Researcher: The target is a LysR family transcriptional regulator from a Bacillota bacterium. Both chains are numbered sequentially as shown.
Target: MKMHCKVWLTQDGKALMGSGRAKLLMRIEEYESISKAAESLNMSYRAAWGKIREAEERLGFPLIETQVGGVSGGGTRLTEEGHRFLNRYLEFQRRVDAEARRLFAEIFAGAP
Starting nanobody: EVQLVESGGGLVQAGGSLRLSCVASGIPISESVLAWYRQPPGNERDWVATIGPKGKYYADSVKGRFTVSRDNAKNTLYLQMNSLEPEDTATYYCWDFTSNIWGQGTLVTVSS

Folding the sequences together gives this model.
């Protein structure tokens, strides 16, 4: 028997951040590209951009920014605010998951 | 299994320099996007620097003083910290965006 736990944040009854958007932000930083991040998650570019923009609108600050070109050209990265928010969410998810696993082991110990 | 181990922290005088190391196992550092974060005493974890596919990126507070680099042969990420200030006192962590794995941290104390 295995336990799984999903958490997400809402604002005004609307989704703000969950494991899906967190993964998208991580892939944006990994690839420096919304297009490649979306492709890696089997998601359209429009859907990926829409999910990020919706979160930014609800938060009131940008999560991503476009880098002005240099030797390698331009790209998309997380803002400093984006890094902070992503890490807050990931820490929250990590701590909730740990507590949920502890409760699962306690409640189902020696079960049924 | 992905594992990151930081080292090189210690006590240093203001204006001094220190080089931190993060040895990776279970992933090839050449194919990974890695970042340094720091947690000052009593504060939350803040982004410091990222080495990504298109270049190296730094928080405004450390630009011109810190340099991130990697040695693929040793599978090691480095953070060269110059012109250290008491405000740089923190536990420094490395983080792999692909696996979402953190190291245990290494403490840097900058005395005035």
């Amino acid at each position: 028997m295995k336990m799984h736990c999903k958490v997400w944040l809402t604002q005004d009854g609307k989704a703000l951040m969950g494991s899906g958007r967190a993964k998208l932000l991580m892939r944006i930083e990994e690839y420096e590209s919304i297009s490649k991040a979306a492709e890696s998650l089997n998601m359209s570019y429009r859907a990926a951009w829409g999910k990020i923009r919706e979160a930014e609108e609800r938060l009131g600050f940008p999560l991503i920014e476009t880098q002005v070109g240099g030797v390698s050209g331009g790209g998309t990265r997380l803002t400093e605010e984006g890094h902070r928010f992503l890490n807050r969410y990931l820490e929250f998810q990590r701590r909730v998951d740990a507590e949920a696993r502890r409760l699962f082991a306690e409640i189902f110990a020696g079960a049924p | 299994e992905v594992q990151l181990v930081e080292s090189g922290g210690g006590l240093v005088q203001a204006g001094g320099s220190l080089r931190l190391s993060c040895v990776a196992s279970g992933i090839p550092i050449s194919e990974s996007v890695l970042a340094w974060y720091r947690q000052p005493p009593g504060n939350e974890r803040d982004w410091v620097a990222t080495i990504g596919p298109k270049g190296k990126y730094y928080a405004d507070s450390v630009k011109g003083r810190f340099t991130v680099s990697r040695d693929n042969a040793k599978n090691t990420l480095y953070l060269q910290m110059n012109s250290l200030e008491p405000e740089d006192t923190a536990t420094y962590y490395c983080w792999d965006f692909t696996s979402n794995i953190w190291g245990q941290g290494t403490l840097v104390t900058v005395s005035s």
Nothing here is measured: the structures are modelled, and each verdict on binding is a computed estimate, based on how a structure prediction model scored the interface. The first mutant is Lys54Leu + Phe97Ser, one mutation in CDR2 and one in CDR3. How does it do?

Modeller: It is predicted to be strongly harmful, so the starting design stays the current lead. There, Lys54 lies along the target's Glu32, its backbone hydrogen-bonds to Glu32 and Ser72, and its side chain hydrogen-bonds to the backbone of Gly74. Phe97 rests on the target's Glu29 and His83. The model finds no reliable placement for the mutant, so new contacts can't be read. One likely factor is that leucine gives up lysine's positive charge beside an acidic residue, but the two mutations aren't separated.

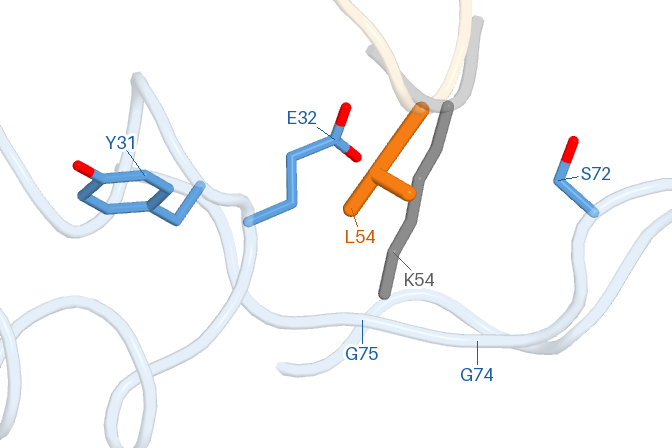
Lys54Leu near the target's Tyr31, Glu32, Ser72, Gly74 and Gly75, with the old side chain gray, the new one orange and the target's residues blue. Here and below, any dashes link polar atoms that lie close in one sampled model; a bond that most other predictions lack is treated as absent in the text.

Researcher: What if position 54 keeps its charge? The mutant is Thr50Ile + Lys54Arg, both in CDR2.

Modeller: Also predicted to be strongly harmful; the lead is unchanged. Thr50 makes only slight contact with the target's Glu29 and His83, while Lys54 has the Glu32, Ser72 and Gly74 contacts already described. Again the modelled complex is too uncertain to show what replaces them. Since arginine preserves the positive charge, the greasy isoleucine near Glu29 may be the larger problem, though this pair can't prove it.

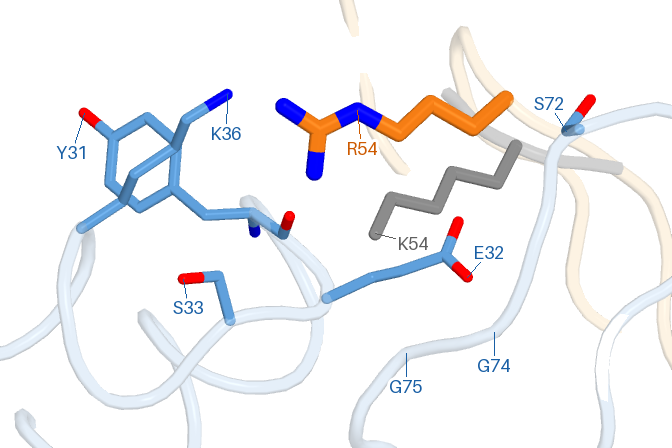
Lys54Arg near the target's Tyr31, Glu32, Ser33, Lys36, Ser72, Gly74 and Gly75.

Researcher: Next, still in CDR2, Gly52Tyr + Tyr57Asp.

Modeller: This mutant is predicted to be strongly harmful, and the starting design remains in front. Gly52 just grazes the target's Glu32. Tyr57 does more: it hydrogen-bonds to Glu32 and packs against Glu32 and Arg77. No dependable pose emerges after the change. Aspartate would put a negative charge near the target's negative Glu32, a plausible source of repulsion, but the bulky Tyr52 could be at fault too.

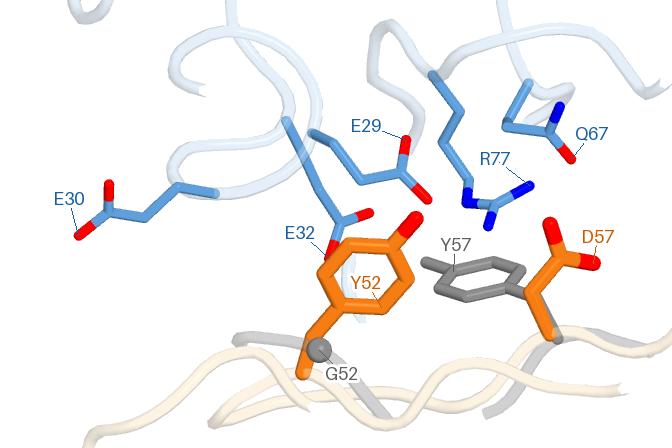
Gly52Tyr and Tyr57Asp near the target's Glu29, Glu30, Glu32, Gln67 and Arg77.

Researcher: Now two arginines, one in CDR2 and one in CDR3: Pro53Arg + Thr98Arg.

Modeller: Together they are predicted to be helpful, and this mutant becomes the current lead. Pro53 only packed on the target's Glu32. Arg53 forms a salt bridge with Glu30, its side chain hydrogen-bonds to Glu30's backbone, and its own backbone hydrogen-bonds to Glu32. Thr98 had a hydrogen bond and packing with Glu30; Arg98 replaces these with a salt bridge and packing there, plus a hydrogen bond to Tyr31. It also lies close to the target's Arg27, a like charge. Positive side chains probably suit this acidic stretch, but the gain can't be divided between them.

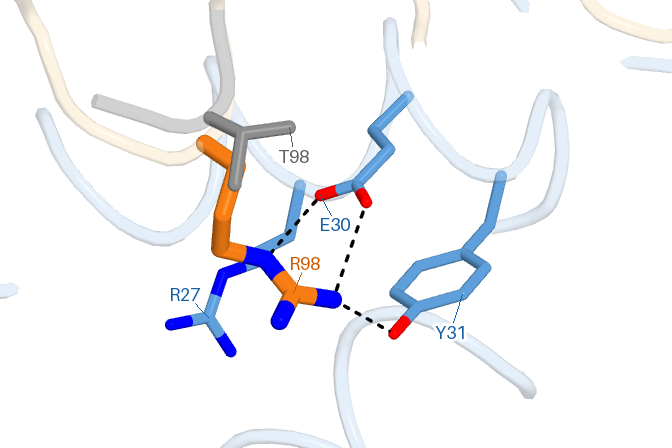
Thr98Arg near the target's Arg27, Glu30 and Tyr31.

Researcher: On that lead, Thr50Ile + Phe97Leu swaps one CDR2 and one CDR3 residue.

Modeller: It is predicted to be harmful, so both mutations are dropped. Ile50 gains packing on the target's Glu29 and His83, where Thr50 had little. Leu97 keeps Phe97's contacts with Met26 and Glu29 and adds Glu30, but leaves His83. Elsewhere, Tyr37 loses its hydrogen bond to His83, Arg53 its backbone bond to Glu32, and Lys54 its bond to Gly74's backbone, while Arg53 newly packs on Glu30 and Tyr31. Losing the aromatic ring may matter, though extra packing clearly isn't enough here.

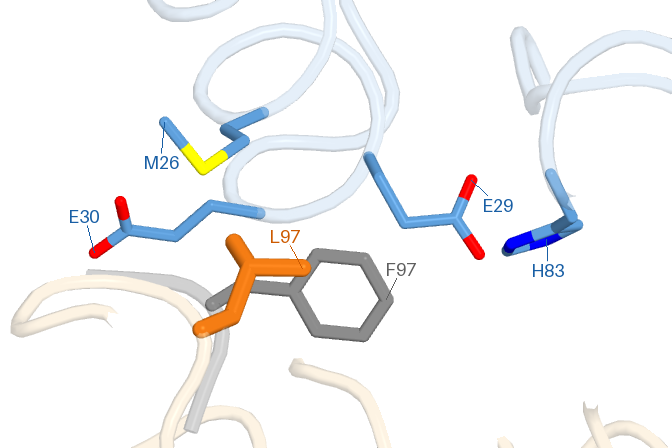
Phe97Leu near the target's Met26, Glu29, Glu30 and His83.

Researcher: What about larger side chains in CDR2 and CDR3, with Gly52Leu + Asn100Tyr?

Modeller: The pair is predicted to be strongly harmful, and the double-arginine lead stands. Gly52 has its light contact with the target's Glu32, and Asn100 packs on Met26. The model can't place the mutant with confidence. Both replacements are much bigger than what they replace, so crowding is a reasonable suspicion, at either site or both.

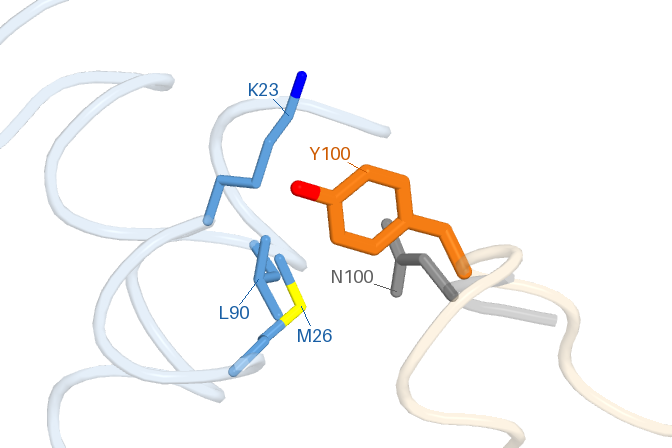
Asn100Tyr near the target's Lys23, Met26 and Leu90.

Researcher: Asn100Tyr comes up again, this time with a CDR2 partner: Lys54His + Asn100Tyr.

Modeller: Predicted to be strongly harmful once more; nothing is carried forward. In the lead, Lys54 packs on the target's Glu32, bonds to it through its backbone, and reaches Gly74's backbone with its side chain. Asn100 still packs on Met26. The new arrangement is unresolved. Tyrosine at 100 has now failed with two different partners, which fits a site with little room for it, yet histidine may contribute as well.

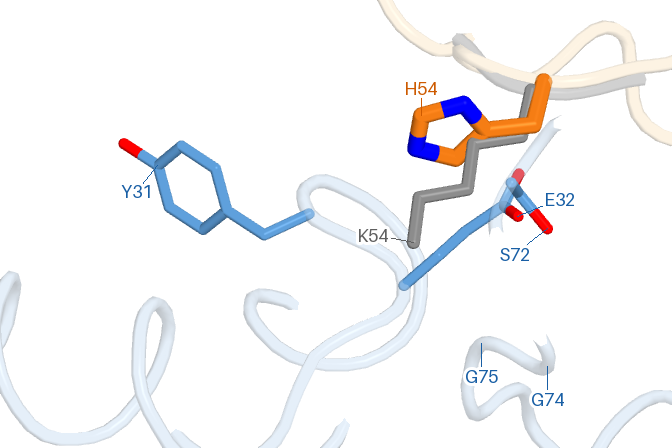
Lys54His near the target's Tyr31, Glu32, Ser72, Gly74 and Gly75.

Researcher: Then the CDR2 glycines: Gly52Asp + Gly55Thr.

Modeller: That mutant is predicted to be strongly harmful, leaving the lead as it was. Both glycines only brush the target's Glu32, so there is little contact to lose, and the model offers no trustworthy view of what follows. Asp52 would bring negative charge towards an already acidic patch, which probably disfavors it. Thr55's share is unknown.

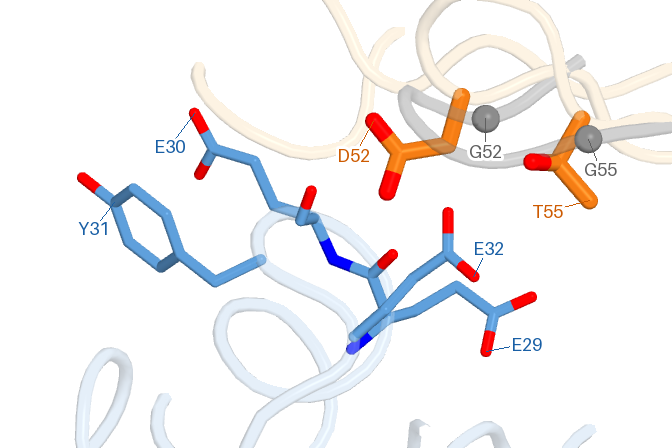
Gly52Asp and Gly55Thr near the target's Glu29, Glu30, Tyr31 and Glu32.

Researcher: Does more hydrophobic bulk help in CDR1 and CDR2? The mutant is Val33Leu + Thr50Ile.

Modeller: No, it is predicted to be strongly harmful, and the lead holds. Val33 packs on the target's Glu30, and Thr50 lightly meets Glu29 and His83. The model is not sure enough of the mutant's pose to compare contacts. Two enlarged greasy side chains facing glutamates seem a poor match, although Thr50Ile has been in harmful mutants before and may account for much of this.

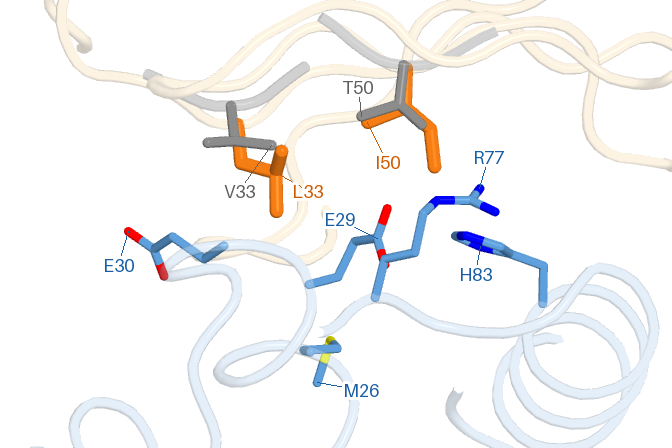
Val33Leu and Thr50Ile near the target's Met26, Glu29, Glu30, Arg77 and His83.

Researcher: Val33Ala + Asn100Gln makes one CDR1 residue smaller and one CDR3 residue slightly longer.

Modeller: This one is predicted to be helpful and becomes the current lead, adding both mutations to the two arginines. The direct contacts hardly differ: Ala33 still packs on the target's Glu30, and Gln100 still packs on Met26. The changes are around them. Thr50 now hydrogen-bonds to and packs on Glu29, and Gly55's backbone bonds to Glu32. In exchange, Asp46 loses its salt bridge with Arg84, Arg53 its side-chain bond to Glu30's backbone, and Arg45 moves away from the like-charged Arg94. The smaller alanine may let the loops settle better, but the pair isn't separated.

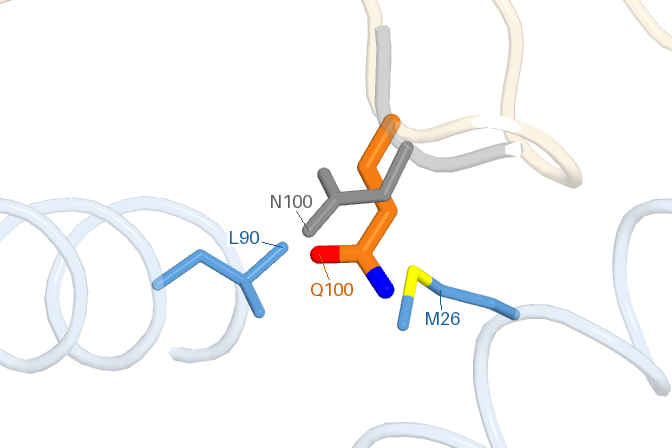
Asn100Gln near the target's Met26 and Leu90.

Researcher: From this new lead, Gly52Leu + Arg98Ser alters CDR2 and takes away a CDR3 arginine.

Modeller: It is predicted to be strongly harmful, so Arg98 stays. In the lead, that arginine has its salt bridge with the target's Glu30, a hydrogen bond to Tyr31 and packing on Arg27 and Glu30. No clear pose shows what Ser98 does instead. Serine has no charge to offer Glu30, a likely loss, but Leu52 also belonged to an earlier harmful mutant, so the blame is shared.

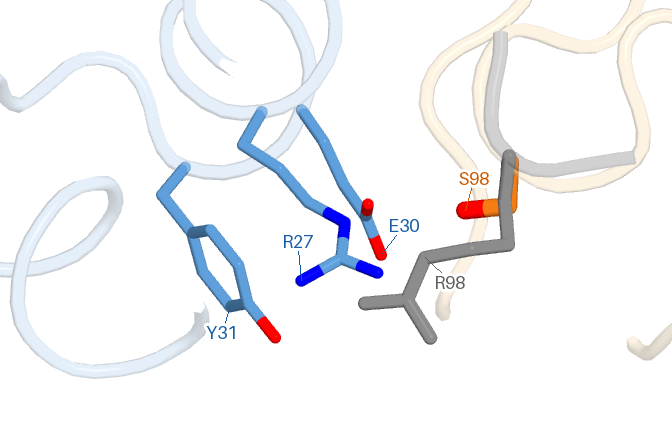
Arg98Ser near the target's Arg27, Glu30 and Tyr31.

Researcher: Could a positive charge work at position 52? Take Gly52Lys + Tyr57His.

Modeller: As a pair they are predicted to be harmful, and the lead is kept. Lys52 does gain salt bridges with the target's Glu29 and Glu32, packing on both, and a bond to Glu29's backbone. His57 hydrogen-bonds to and packs on Arg77, but gives up Tyr57's contacts with Glu32 and Gln67. The backbones of Lys54 and Gly55 also lose their bonds to Glu32. Perhaps a large side chain at 52 upsets the loop, making the new salt bridges a poor trade.

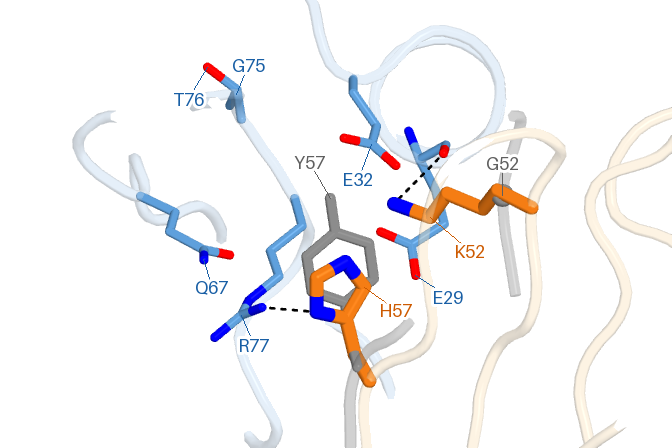
Gly52Lys and Tyr57His near the target's Glu29, Glu32, Gln67, Gly75, Thr76 and Arg77.

Researcher: Arg53Lys + Phe97Asp retains one charge in CDR2 and introduces another in CDR3. What happens?

Modeller: The mutant is predicted to be strongly harmful and is set aside. Arg53 now touches the target only through its backbone bond to Glu32, while Phe97 packs on Met26, Glu29 and His83. The modelled replacement is too uncertain to interpret. Asp97 would set a negative charge near Glu29 and remove the aromatic ring, so it looks the likelier culprit, though Lys53 isn't cleared.

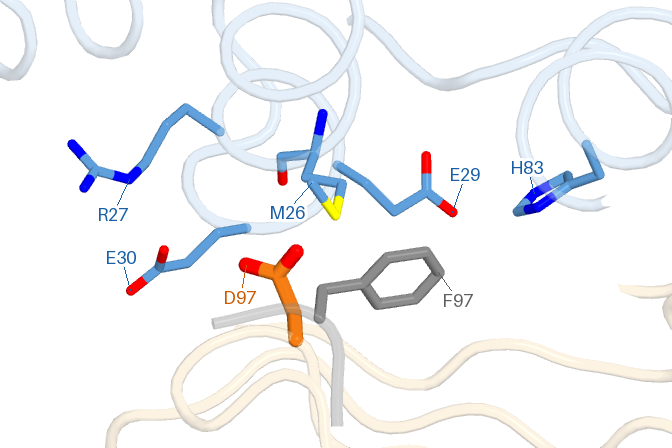
Phe97Asp near the target's Met26, Arg27, Glu29, Glu30 and His83.

Researcher: A gentler CDR2 pair, then: Thr50Gln + Tyr57Phe.

Modeller: Even so, it is predicted to be harmful; the lead doesn't move. Gln50 keeps the hydrogen bond to the target's Glu29 but not the packing. Phe57 still packs on Gln67 and Arg77 but loses Glu32, plausibly because it lacks tyrosine's hydroxyl. Gly55's backbone bond to Glu32 goes too. New contacts from Arg53 to Tyr31, and from Lys54 to Ser72 and Gly74's backbone, don't make up for this in the prediction.

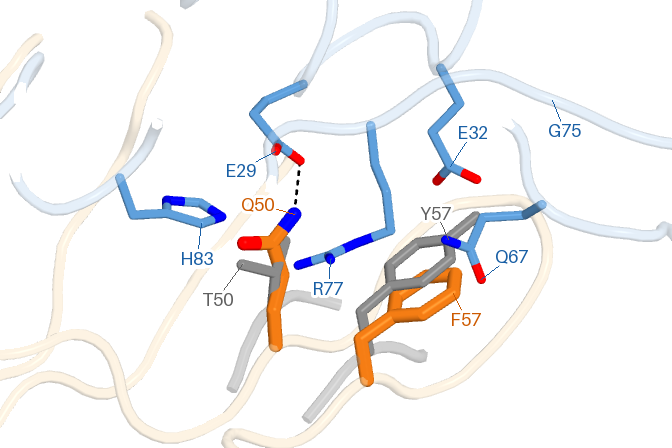
Thr50Gln and Tyr57Phe near the target's Glu29, Glu32, Gln67, Gly75, Arg77 and His83.

Researcher: And arginine at both CDR2 sites, Gly52Arg + Tyr57Arg?

Modeller: That is predicted to be strongly harmful, with the lead retained. Arg52 forms salt bridges with the target's Glu29 and Glu32, packs on Glu30 and Glu32, and bonds to Glu29's backbone. Arg57 swaps Tyr57's Glu32 and Gln67 contacts for a salt bridge with Glu65 and a bond to Leu78's backbone. It also sits against Arg77, where like charges probably repel. Lys54 and Gly55 again lose their backbone bonds to Glu32, while the nanobody's Glu44 gains packing on Arg84.

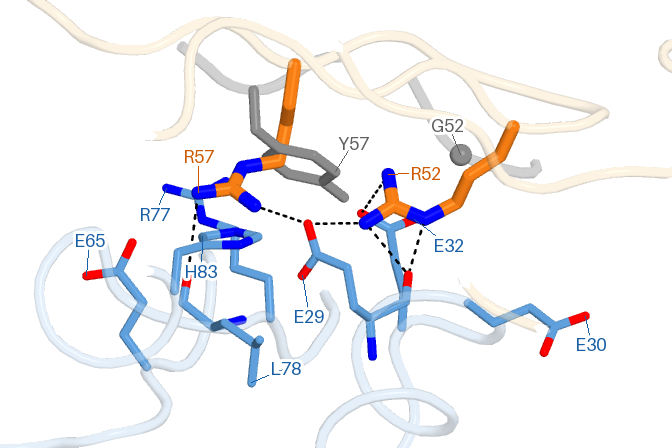
Gly52Arg and Tyr57Arg near the target's Glu29, Glu30, Glu32, Glu65, Arg77, Leu78 and His83.

Researcher: Lys54Arg returns with a new CDR2 partner: Lys54Arg + Tyr57Ser.

Modeller: This mutant is predicted to be harmless, about level with the lead, so it isn't carried forward. Arg54 gains a salt bridge with the target's Glu32 and a backbone bond to Ser72, in place of Lys54's packing and backbone bond at Glu32. Ser57 keeps only packing on Arg77. Elsewhere, Arg53 gains packing on Tyr31, while Tyr37 loses its bond to His83 and Arg98 its packing on Glu30. The new salt bridge may offset what the small serine gives up.

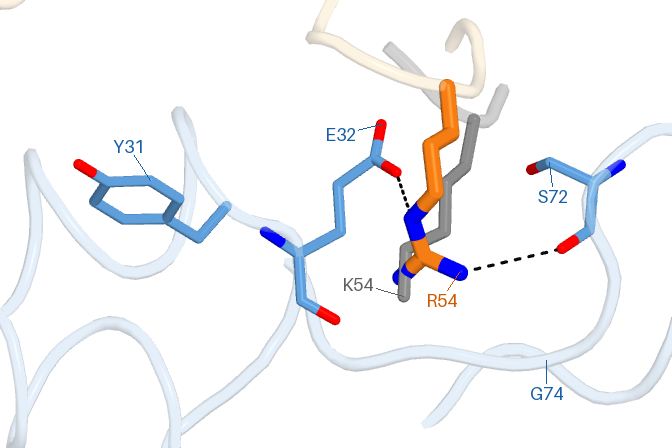
Lys54Arg near the target's Tyr31, Glu32, Ser72 and Gly74.

Researcher: Which design stands at the end?

Modeller: The one carrying Val33Ala, Pro53Arg, Thr98Arg and Asn100Gln. Its predicted improvement over the start is large, while confidence in its modelled interface is moderate.
Final nanobody: EVQLVESGGGLVQAGGSLRLSCVASGIPISESALAWYRQPPGNERDWVATIGRKGKYYADSVKGRFTVSRDNAKNTLYLQMNSLEPEDTATYYCWDFRSQIWGQGTLVTVSS

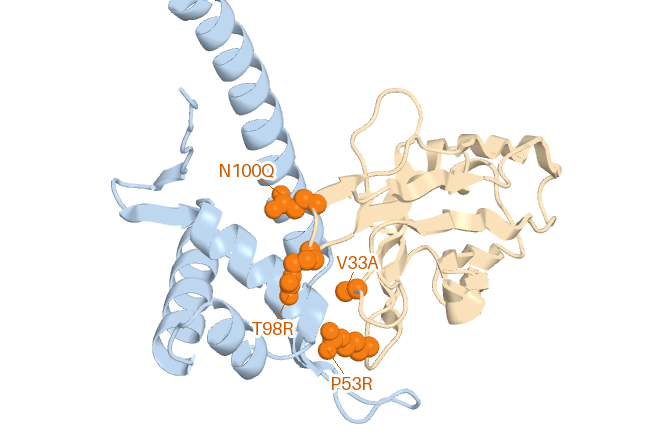
The whole final complex, with the target pale blue, the nanobody pale orange and the side chains that differ from the start shown as orange spheres.

Researcher: So what does this target want from a binder?

Modeller: The predictions favor positive and hydrogen-bonding groups against its acidic stretch, Glu29, Glu30 and Glu32. Arg98 has the clearest role, pairing with Glu30. Arg53 arrived with it, but ends with only a backbone contact, so its own value is less certain. At 54, a positive side chain is favored, lysine or, with the right partner, arginine.

Thr50 is best left as a small polar residue bonding to Glu29; every mutant with isoleucine or glutamine there is predicted to be harmful. Tyr57 serves Glu32, Gln67 and Arg77 well, though serine is tolerated alongside Arg54. Phe97 should stay aromatic, over Met26, Glu29 and His83. Position 33 favors small alanine, and 100 a modest polar side chain such as glutamine against Met26.

What to avoid is bulk or charge at Gly52, since all six mutants that fill it are predicted to be harmful, even those gaining salt bridges. Avoid tyrosine at 100 and added negative charge near the glutamates as well. Most of these mutations were tested in pairs, so each lesson is a strong hint, not an isolated effect.